# Tuning a minibinder against fish erythropoietin

This site on erythropoietin from Neopterygii asks a binder to handle two kinds of chemistry. A leucine-rich helix near the target's N-terminus offers nonpolar surface to cover, while a nearby acidic loop and an arginine-bearing helix present polar groups that are costly to bury without partners. All structures here are modeled, and every binding effect is a prediction drawn from them rather than a measurement.

Target sequence: MSQKIVRGLFALLLIVLEWTQPCLPSPLRPICDLRVLNHFIKEARDAETAMRSCLEGCSLSESVTVPQTRVDFEIWERKTAEVQAQEVQSGLWLLHQALSLLQSSVTNTALQSHLDNSLRNLLSTNAVLRSLNFQEYVPTDGGPAGEDTWRVSTATELLQVYVNFLRGKVHLLLSGAQACQQDVS

Starting binder, 65 residues with three helices: MSDKEKEEFMDAVQEMLKENGYDMDNGEIYVAFKEYRKKNADKDESSYTPEDFYKFLLEWAKENQ

This is the structural model for those sequences.
């Protein structure tokens, strides 16, 4: 019974996603080299693992604002690459602010090294986006707005958000179908 | 597809991943689904099955955990 429902939902999902893809599959894929991002994801995972095993000196001193990692694929695909890039850059800015605060409150030296790596990787991710000629994100008064943010109160939660943001929205932007299809010429 | 139907599908996928020991965020599942469609772009879309996608997802999770 549930398997028939899952098959029906899968078929409906394929129909919806066909509508959101701009054209037929193309054999001409732009070079979307994600090896650097995969390395950053691995280091973020290592930081999360180290944080989970830490018993003392690992507390986030206050709750922090983080970007939403949840993606509605249909809505995401309708955004231009520039809008997607602004959303990603604002999320990277929030994560940099939050990880900086965490680093200032952590006393464990191994965790300090992991956080230092993560902060450098966030800056490198922004540099990659600038090299792709996306307009630079400029934080406004009040920062990123509204329903694209939420709050977490533990270091483990913060690092989970960081990992998930890299694996989701950052990956989606860098490998995005719109950017890859626009690079056909 | 309604928002409810999209949520039901994603919940079913995440439930199966959790039963196999993987806690995968929905953004990564979308990345994996795009890769699945890309790998199978030369096949008729009607030949795609949730069972084959789940198999692909488990391989994805194993390689990325």
């Amino acid at each position: 019974m549930s398997q028939k429902i899952v098959r029906g939902l899968f078929a409906l999902l394929l129909i919806v996603l066909e509508w959101t893809q701009p054209c037929l599959p193309s054999p001409l894929r732009p070079i979307c080299d994600l090896r650097v991002l995969n390395h950053f994801i691995k280091e973020a995972r290592d930081a999360e693992t180290a944080m989970r095993s830490c018993l003392e000196g690992c507390s986030l001193s206050e709750s922090v604002t983080v970007p939403q990692t949840r993606v509605d694929f249909e809505i995401w695909e309708r955004k231009t690459a520039e809008v997607q890039a602004q959303e990603v850059q604002s999320g990277l800015w929030l994560l940099h602010q939050a990880l900086s605060l965490l680093q200032s409150s952590v006393t464990n030296t191994a965790l300090q090294s992991h956080l230092d790596n993560s902060l450098r990787n966030l800056l490198s991710t922004n540099a990659v986006l600038r090299s792709l000629n996306f307009q630079e994100y400029v934080p406004t008064d009040g920062g990123p707005a509204g329903e694209d943010t939420w709050r977490v109160s533990t270091a483990t939660e913060l690092l989970q958000v960081y990992v998930n943001f890299l694996r989701g929205k950052v990956h989606l932007l860098l490998s995005g179908a719109q950017a890859c299809q626009q690079d056909v010429s | 597809m309604s928002d409810k139907e999209k949520e039901e599908f994603m919940d079913a996928v995440q439930e199966m991943l959790k039963e196999n020991g993987y806690d995968m965020d929905n953004g990564e599942i979308y990345v994996a689904f795009k890769e699945y469609r890309k790998k199978n772009a030369d096949k008729d879309e009607s030949s795609y099955t949730p069972e084959d996608f789940y198999k692909f997802l488990l391989e994805w999770a194993k390689e990325n955990q």

Each candidate is made from the best design so far, called the parent, and compared with it.

## Helix 2 and the C-terminal tail

The first candidate is K34N+Q65I. In the parent, K34 on helix 2 forms a salt bridge with target E77, and the terminal Q65 only grazes target R45 and R167. The pair is expected to weaken the complex greatly and is dropped. No reliable bound arrangement emerges. Losing the salt bridge could matter, but its effect cannot be separated from that of the tail mutation.

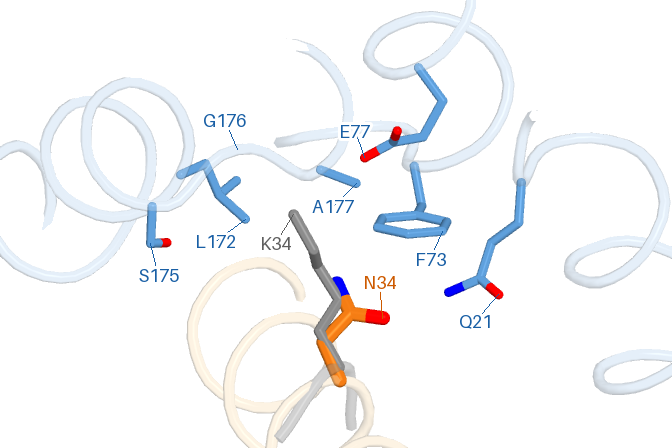
K34N laid onto the parent's pose near target F73, E77 and L172, with the old side chain gray, the new one orange and target residues blue. These views use one predicted model apiece and draw its polar contacts as dashes; only those that persist from model to model count as bonds in the text.

Q65A alone trims the glutamine lying at the edge of target R45 and R167. This candidate is predicted to be a much weaker binder than the parent, and its placement is uncertain. A polar amide may suit the arginines better than a methyl group, although such faint contacts do not explain so large a loss.

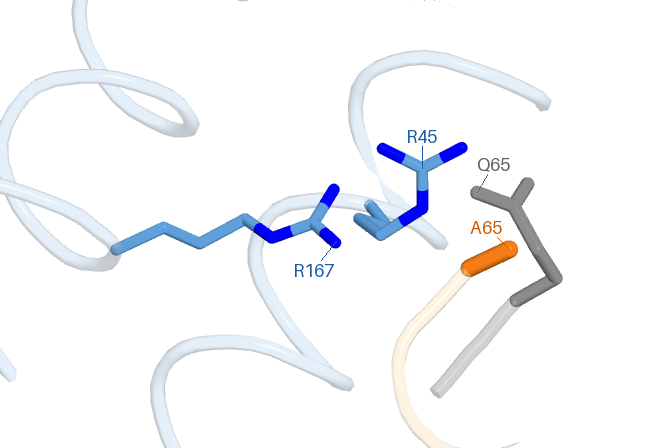
Q65A beside target R45 and R167.

E8F+Q65W puts aromatic rings at the same terminal position and at binder E8, which brushes target L9. Computed affinity turns out far lower, with no dependable pose. Isoleucine, alanine and tryptophan all remove the terminal amide, a possible shared cause, though E8F may also contribute.

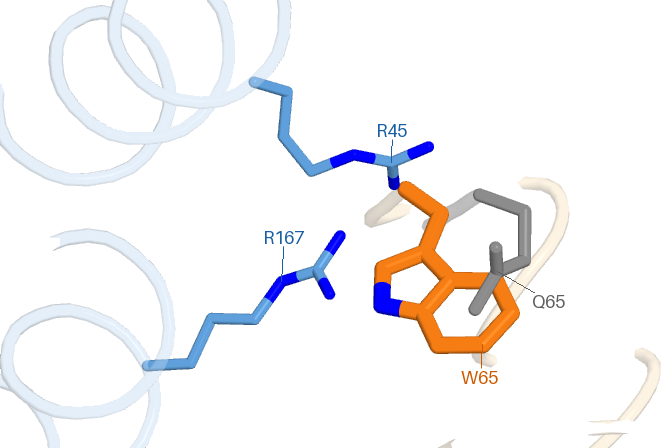
Q65W overlaid on the parent's pose, with target R45 and R167.

## The polar contacts and their flanks

N26I replaces a binder asparagine that rests against target R70 and hydrogen-bonds to the backbone of V71. Against the target, the candidate is predicted to perform far worse than the parent, and it cannot be placed with confidence. Isoleucine's side chain cannot form that hydrogen bond, which plausibly leaves a backbone group without a partner.

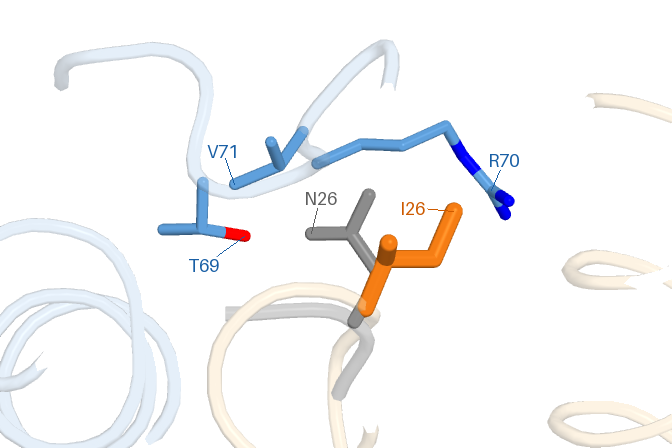
N26I next to target T69, R70 and V71.

E5N+E51D shortens two binder glutamates: E5 lies against target L9, and E51 pairs with target R7. The binder ends up binding much worse in the prediction, with no clear docking geometry. Aspartate keeps the charge but has less reach, and asparagine offers leucine less nonpolar surface. Either could be responsible.

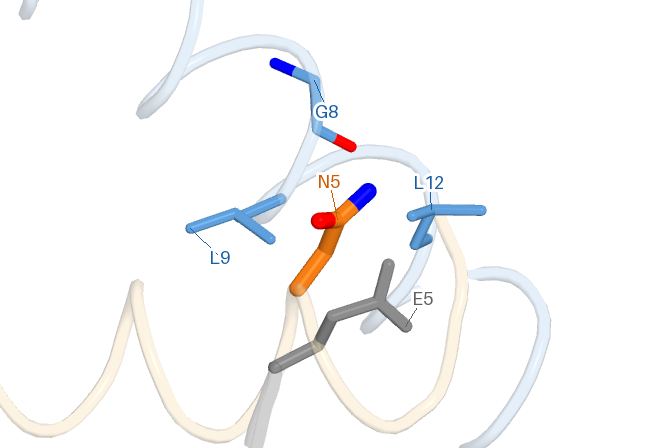
E5N superimposed on the parent's pose near target G8, L9 and L12.

E7Y+D25H alters binder E7, which has no consistent target partner, and D25, which hydrogen-bonds to target T69 and touches N164. These mutations are expected to weaken the complex sharply, and the new contacts are unresolved. A bulkier, mostly neutral histidine may fit poorly in the aspartate's polar niche, though the tyrosine's role is unknown.

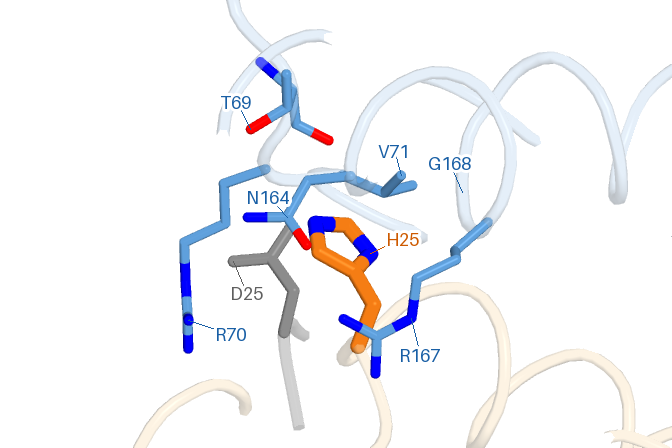
D25H among target T69, V71, N164 and R167.

## Along the leucine-rich helix

The starting design is still the parent for K34R+Y48W. Its K34 pairs with target E77, and Y48 covers target F10 and L14. In the model, the candidate is neither clearly stronger nor weaker, so it is not carried forward.

Binder R34 keeps the salt bridge and reaches target L172, while W48 lies against target L17. Binder M1, E5 and F9 lose their respective contacts with target L13, L9 and F10. Gains and losses may roughly cancel.

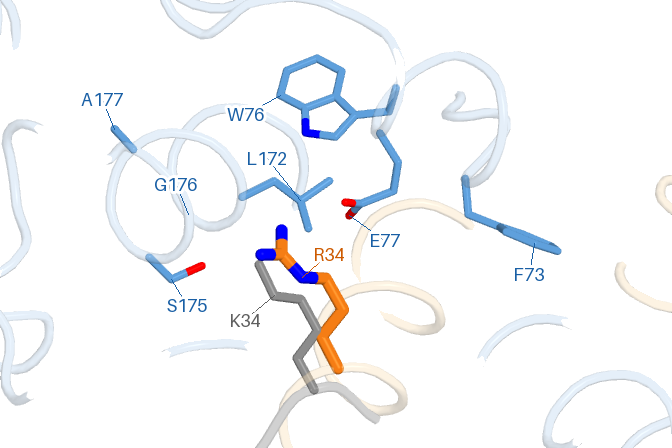
K34R with target F73, W76, E77 and L172.

F53L exchanges a ring on binder helix 3, packed against target F10, for a smaller aliphatic group. Predicted affinity turns out higher, and this candidate becomes the parent.

L53 now meets target L9 and L13, and the binder shifts on the target. Binder M1 trades target L12 and L13 for A11 and I15, binder K6 also gains I15, and binder E5 leaves target L9. Leucine probably fits among the target's leucines in a way that lets the whole face settle more favorably.

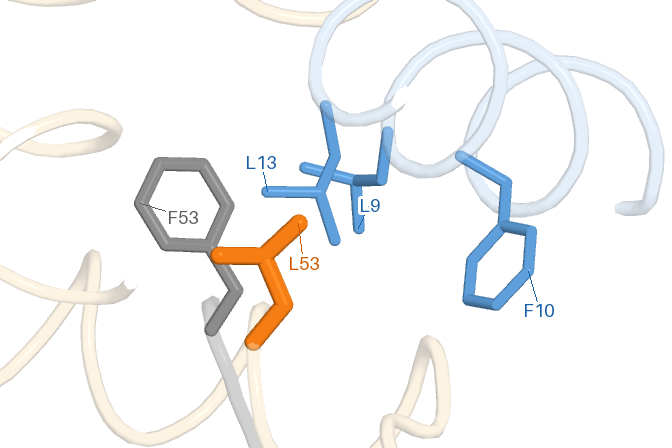
F53L against target L9, F10 and L13.

## Helix 2, helix 1 and the connecting loop

M24L+N26V is made on the F53L parent. Binder M24 makes marginal contact with target R167, while N26 sits against target R70 and V71 and still bonds to the V71 backbone. The candidate is predicted to perform far worse, without a trustworthy pose. Valine, like isoleucine, is branched and nonpolar, so the missing hydrogen bond is again a suspect, although M24L is not tested separately.

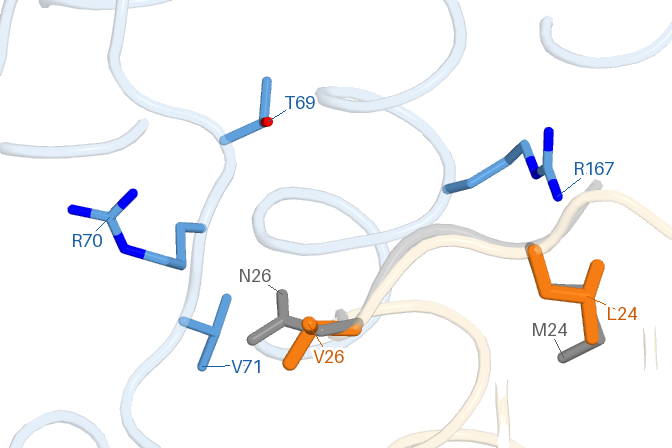
M24L+N26V laid onto the parent's pose, with target T69, R70, V71 and R167.

R37M removes the charge from a helix 2 residue that lies along target L17 and P22. The binder ends up with much poorer predicted binding and no well-defined position. Methionine is also long and flexible, so the result suggests that arginine supplies more than a nonpolar stalk.

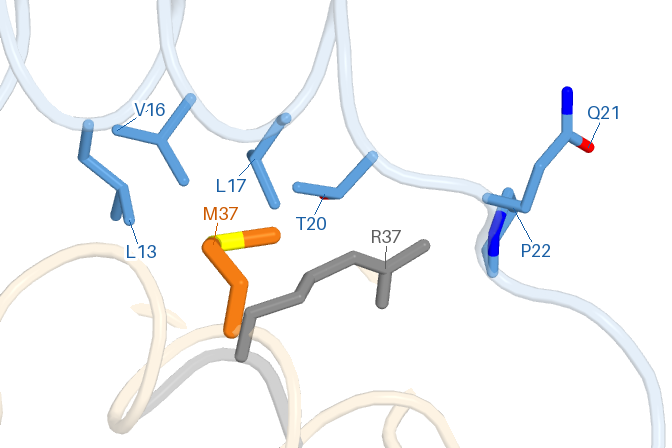
R37M overlaid on the parent's pose near target L17, T20 and P22.

R37W places a large ring where the same arginine meets target L17 and P22. The mutation is expected to weaken the complex severely, and no convincing pose results. Tryptophan could crowd the end of the target helix, but bulk would not explain the methionine result. Loss of the charged, hydrogen-bonding tip fits both.

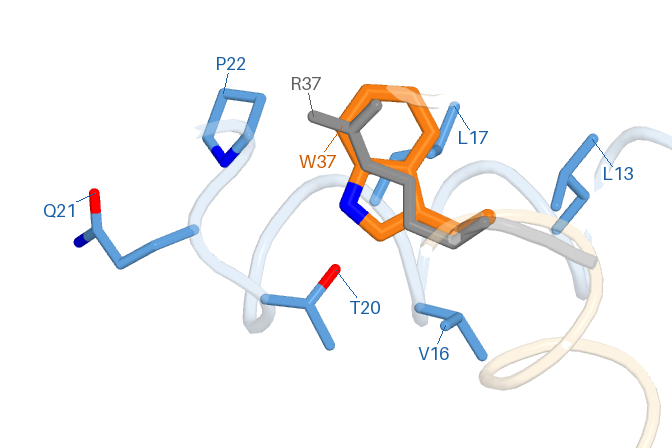
R37W superimposed on the parent's pose beside target V16, L17, T20 and P22.

F9L+D23K shrinks binder F9, which spans target R7, G8 and A11, and reverses the charge of binder D23, on the fringe of target Q160 and R167. This candidate is modeled as by far the weaker binder, and its contacts cannot be assigned. Leucine may underfill the space over the small glycine and alanine, or lysine may repel R167.

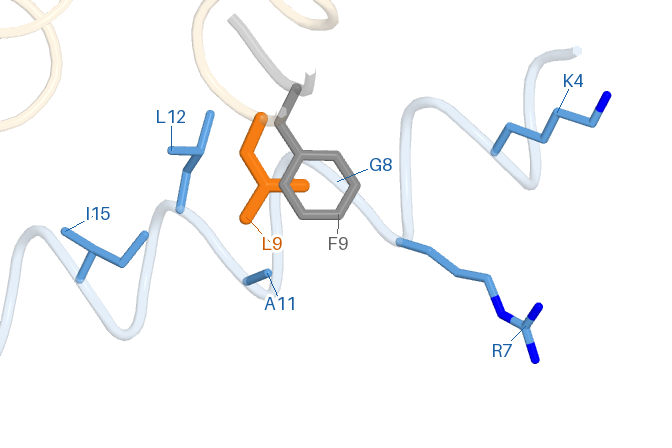
F9L facing target R7, G8, A11 and L12.

R37F substitutes phenylalanine for the binder arginine beside target L17 and P22. Computed affinity turns out much lower, and the binding mode is uncertain. Three hydrophobic replacements of different shapes now fare alike, which points to arginine's polar end, although the parent's packing contacts alone do not show why it matters.

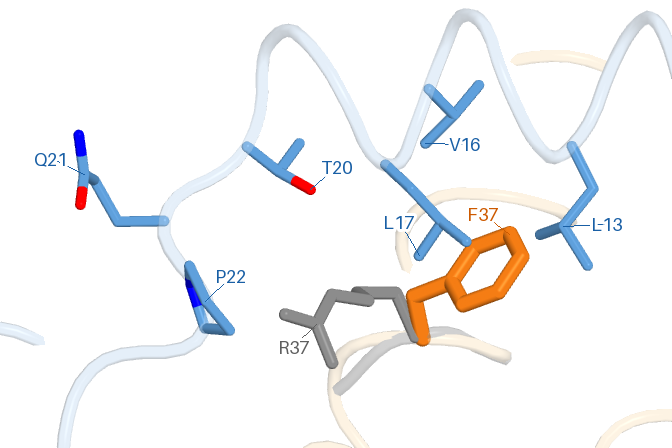
R37F laid onto the parent's pose near target L13, L17, T20 and P22.

## Around the target's acidic loop

D3L+N26S is also built on the F53L parent. Binder D3 sits near the like-charged target D72, and N26 contacts target R70 and V71, bonding to the latter's backbone. The candidate is predicted to perform far better and becomes the parent.

S26 keeps the backbone hydrogen bond with a smaller side chain, and L3 only skims D72. Binder K6 now packs against D72, binder Y30 reaches target L12, and binder K34 hydrogen-bonds to target S175. Relief of charge repulsion and a more compact hydrogen-bonding partner are both plausible causes, but neither mutation is isolated.

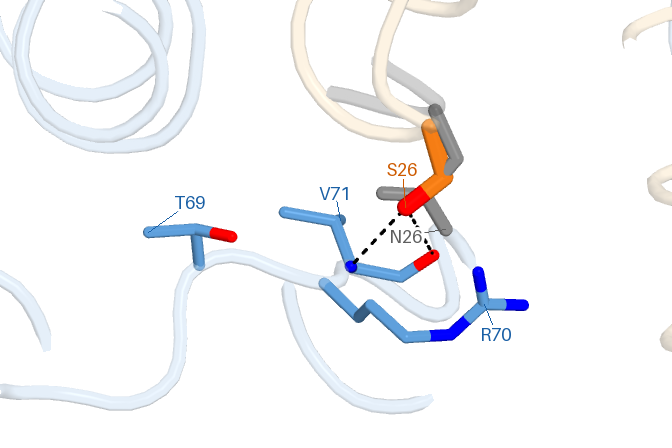
N26S alongside target T69, R70 and V71.

E7S+Y30V changes binder E7, still without a steady partner, and Y30, which nestles among target L12, V16, V71 and F73. With this pair, the binder ends up binding worse in the model, and the parent is kept.

S7 barely reaches target R70. V30 retains target V71 and F73 and adds L172, but gives up L12 and V16. Binder K6 and F9 also lose their packing against target D72 and L12, respectively, and binder K34 loses its bond to target S175. Valine is probably too short to span the two target surfaces, though E7S may share in the loss.

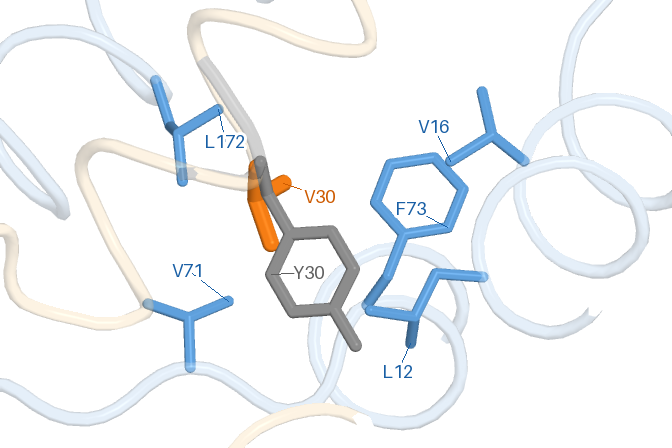
Y30V among target L12, V16, V71, F73 and L172.

## The interface as a whole

The best design carries D3L+N26S+F53L. It is predicted to bind far better than the start, and its interface is modeled with confidence.

Final sequence: MSLKEKEEFMDAVQEMLKENGYDMDSGEIYVAFKEYRKKNADKDESSYTPEDLYKFLLEWAKENQ

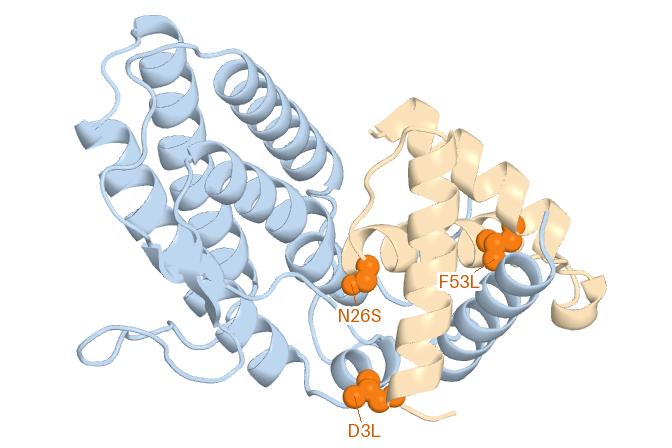
The final complex, with the target pale blue, the binder pale orange and the side chains of D3L, N26S and F53L as orange spheres.

The predictions favor broad nonpolar coverage of the target's leucine-rich helix, supplied here by binder residues including F9, F33, Y48 and L53. Fit appears to matter more than bulk: leucine is preferred to phenylalanine at position 53, whereas position 30 seems to need a large side chain that links this helix to target V71 and F73.

At the target's acidic loop, the favored binder has a small hydrogen-bonding residue at position 26 for the V71 backbone and an uncharged residue at position 3. It keeps K6 paired with target D72 and E74, and D25 bonded to target T69. Along helix 2, E28 pairs with target R167, V31 covers target H171 and L172, and R37 both packs against target L17 and P22 and bonds to the T20 backbone. Position 34 appears to accept lysine or arginine.

The predictions disfavor hydrophobic replacements at binder positions 26, 37 and 65, even though the terminal glutamine's role remains unexplained. For all its exposed leucines, this target is expected to prefer a binder that keeps these positions polar around a well-fitted nonpolar face.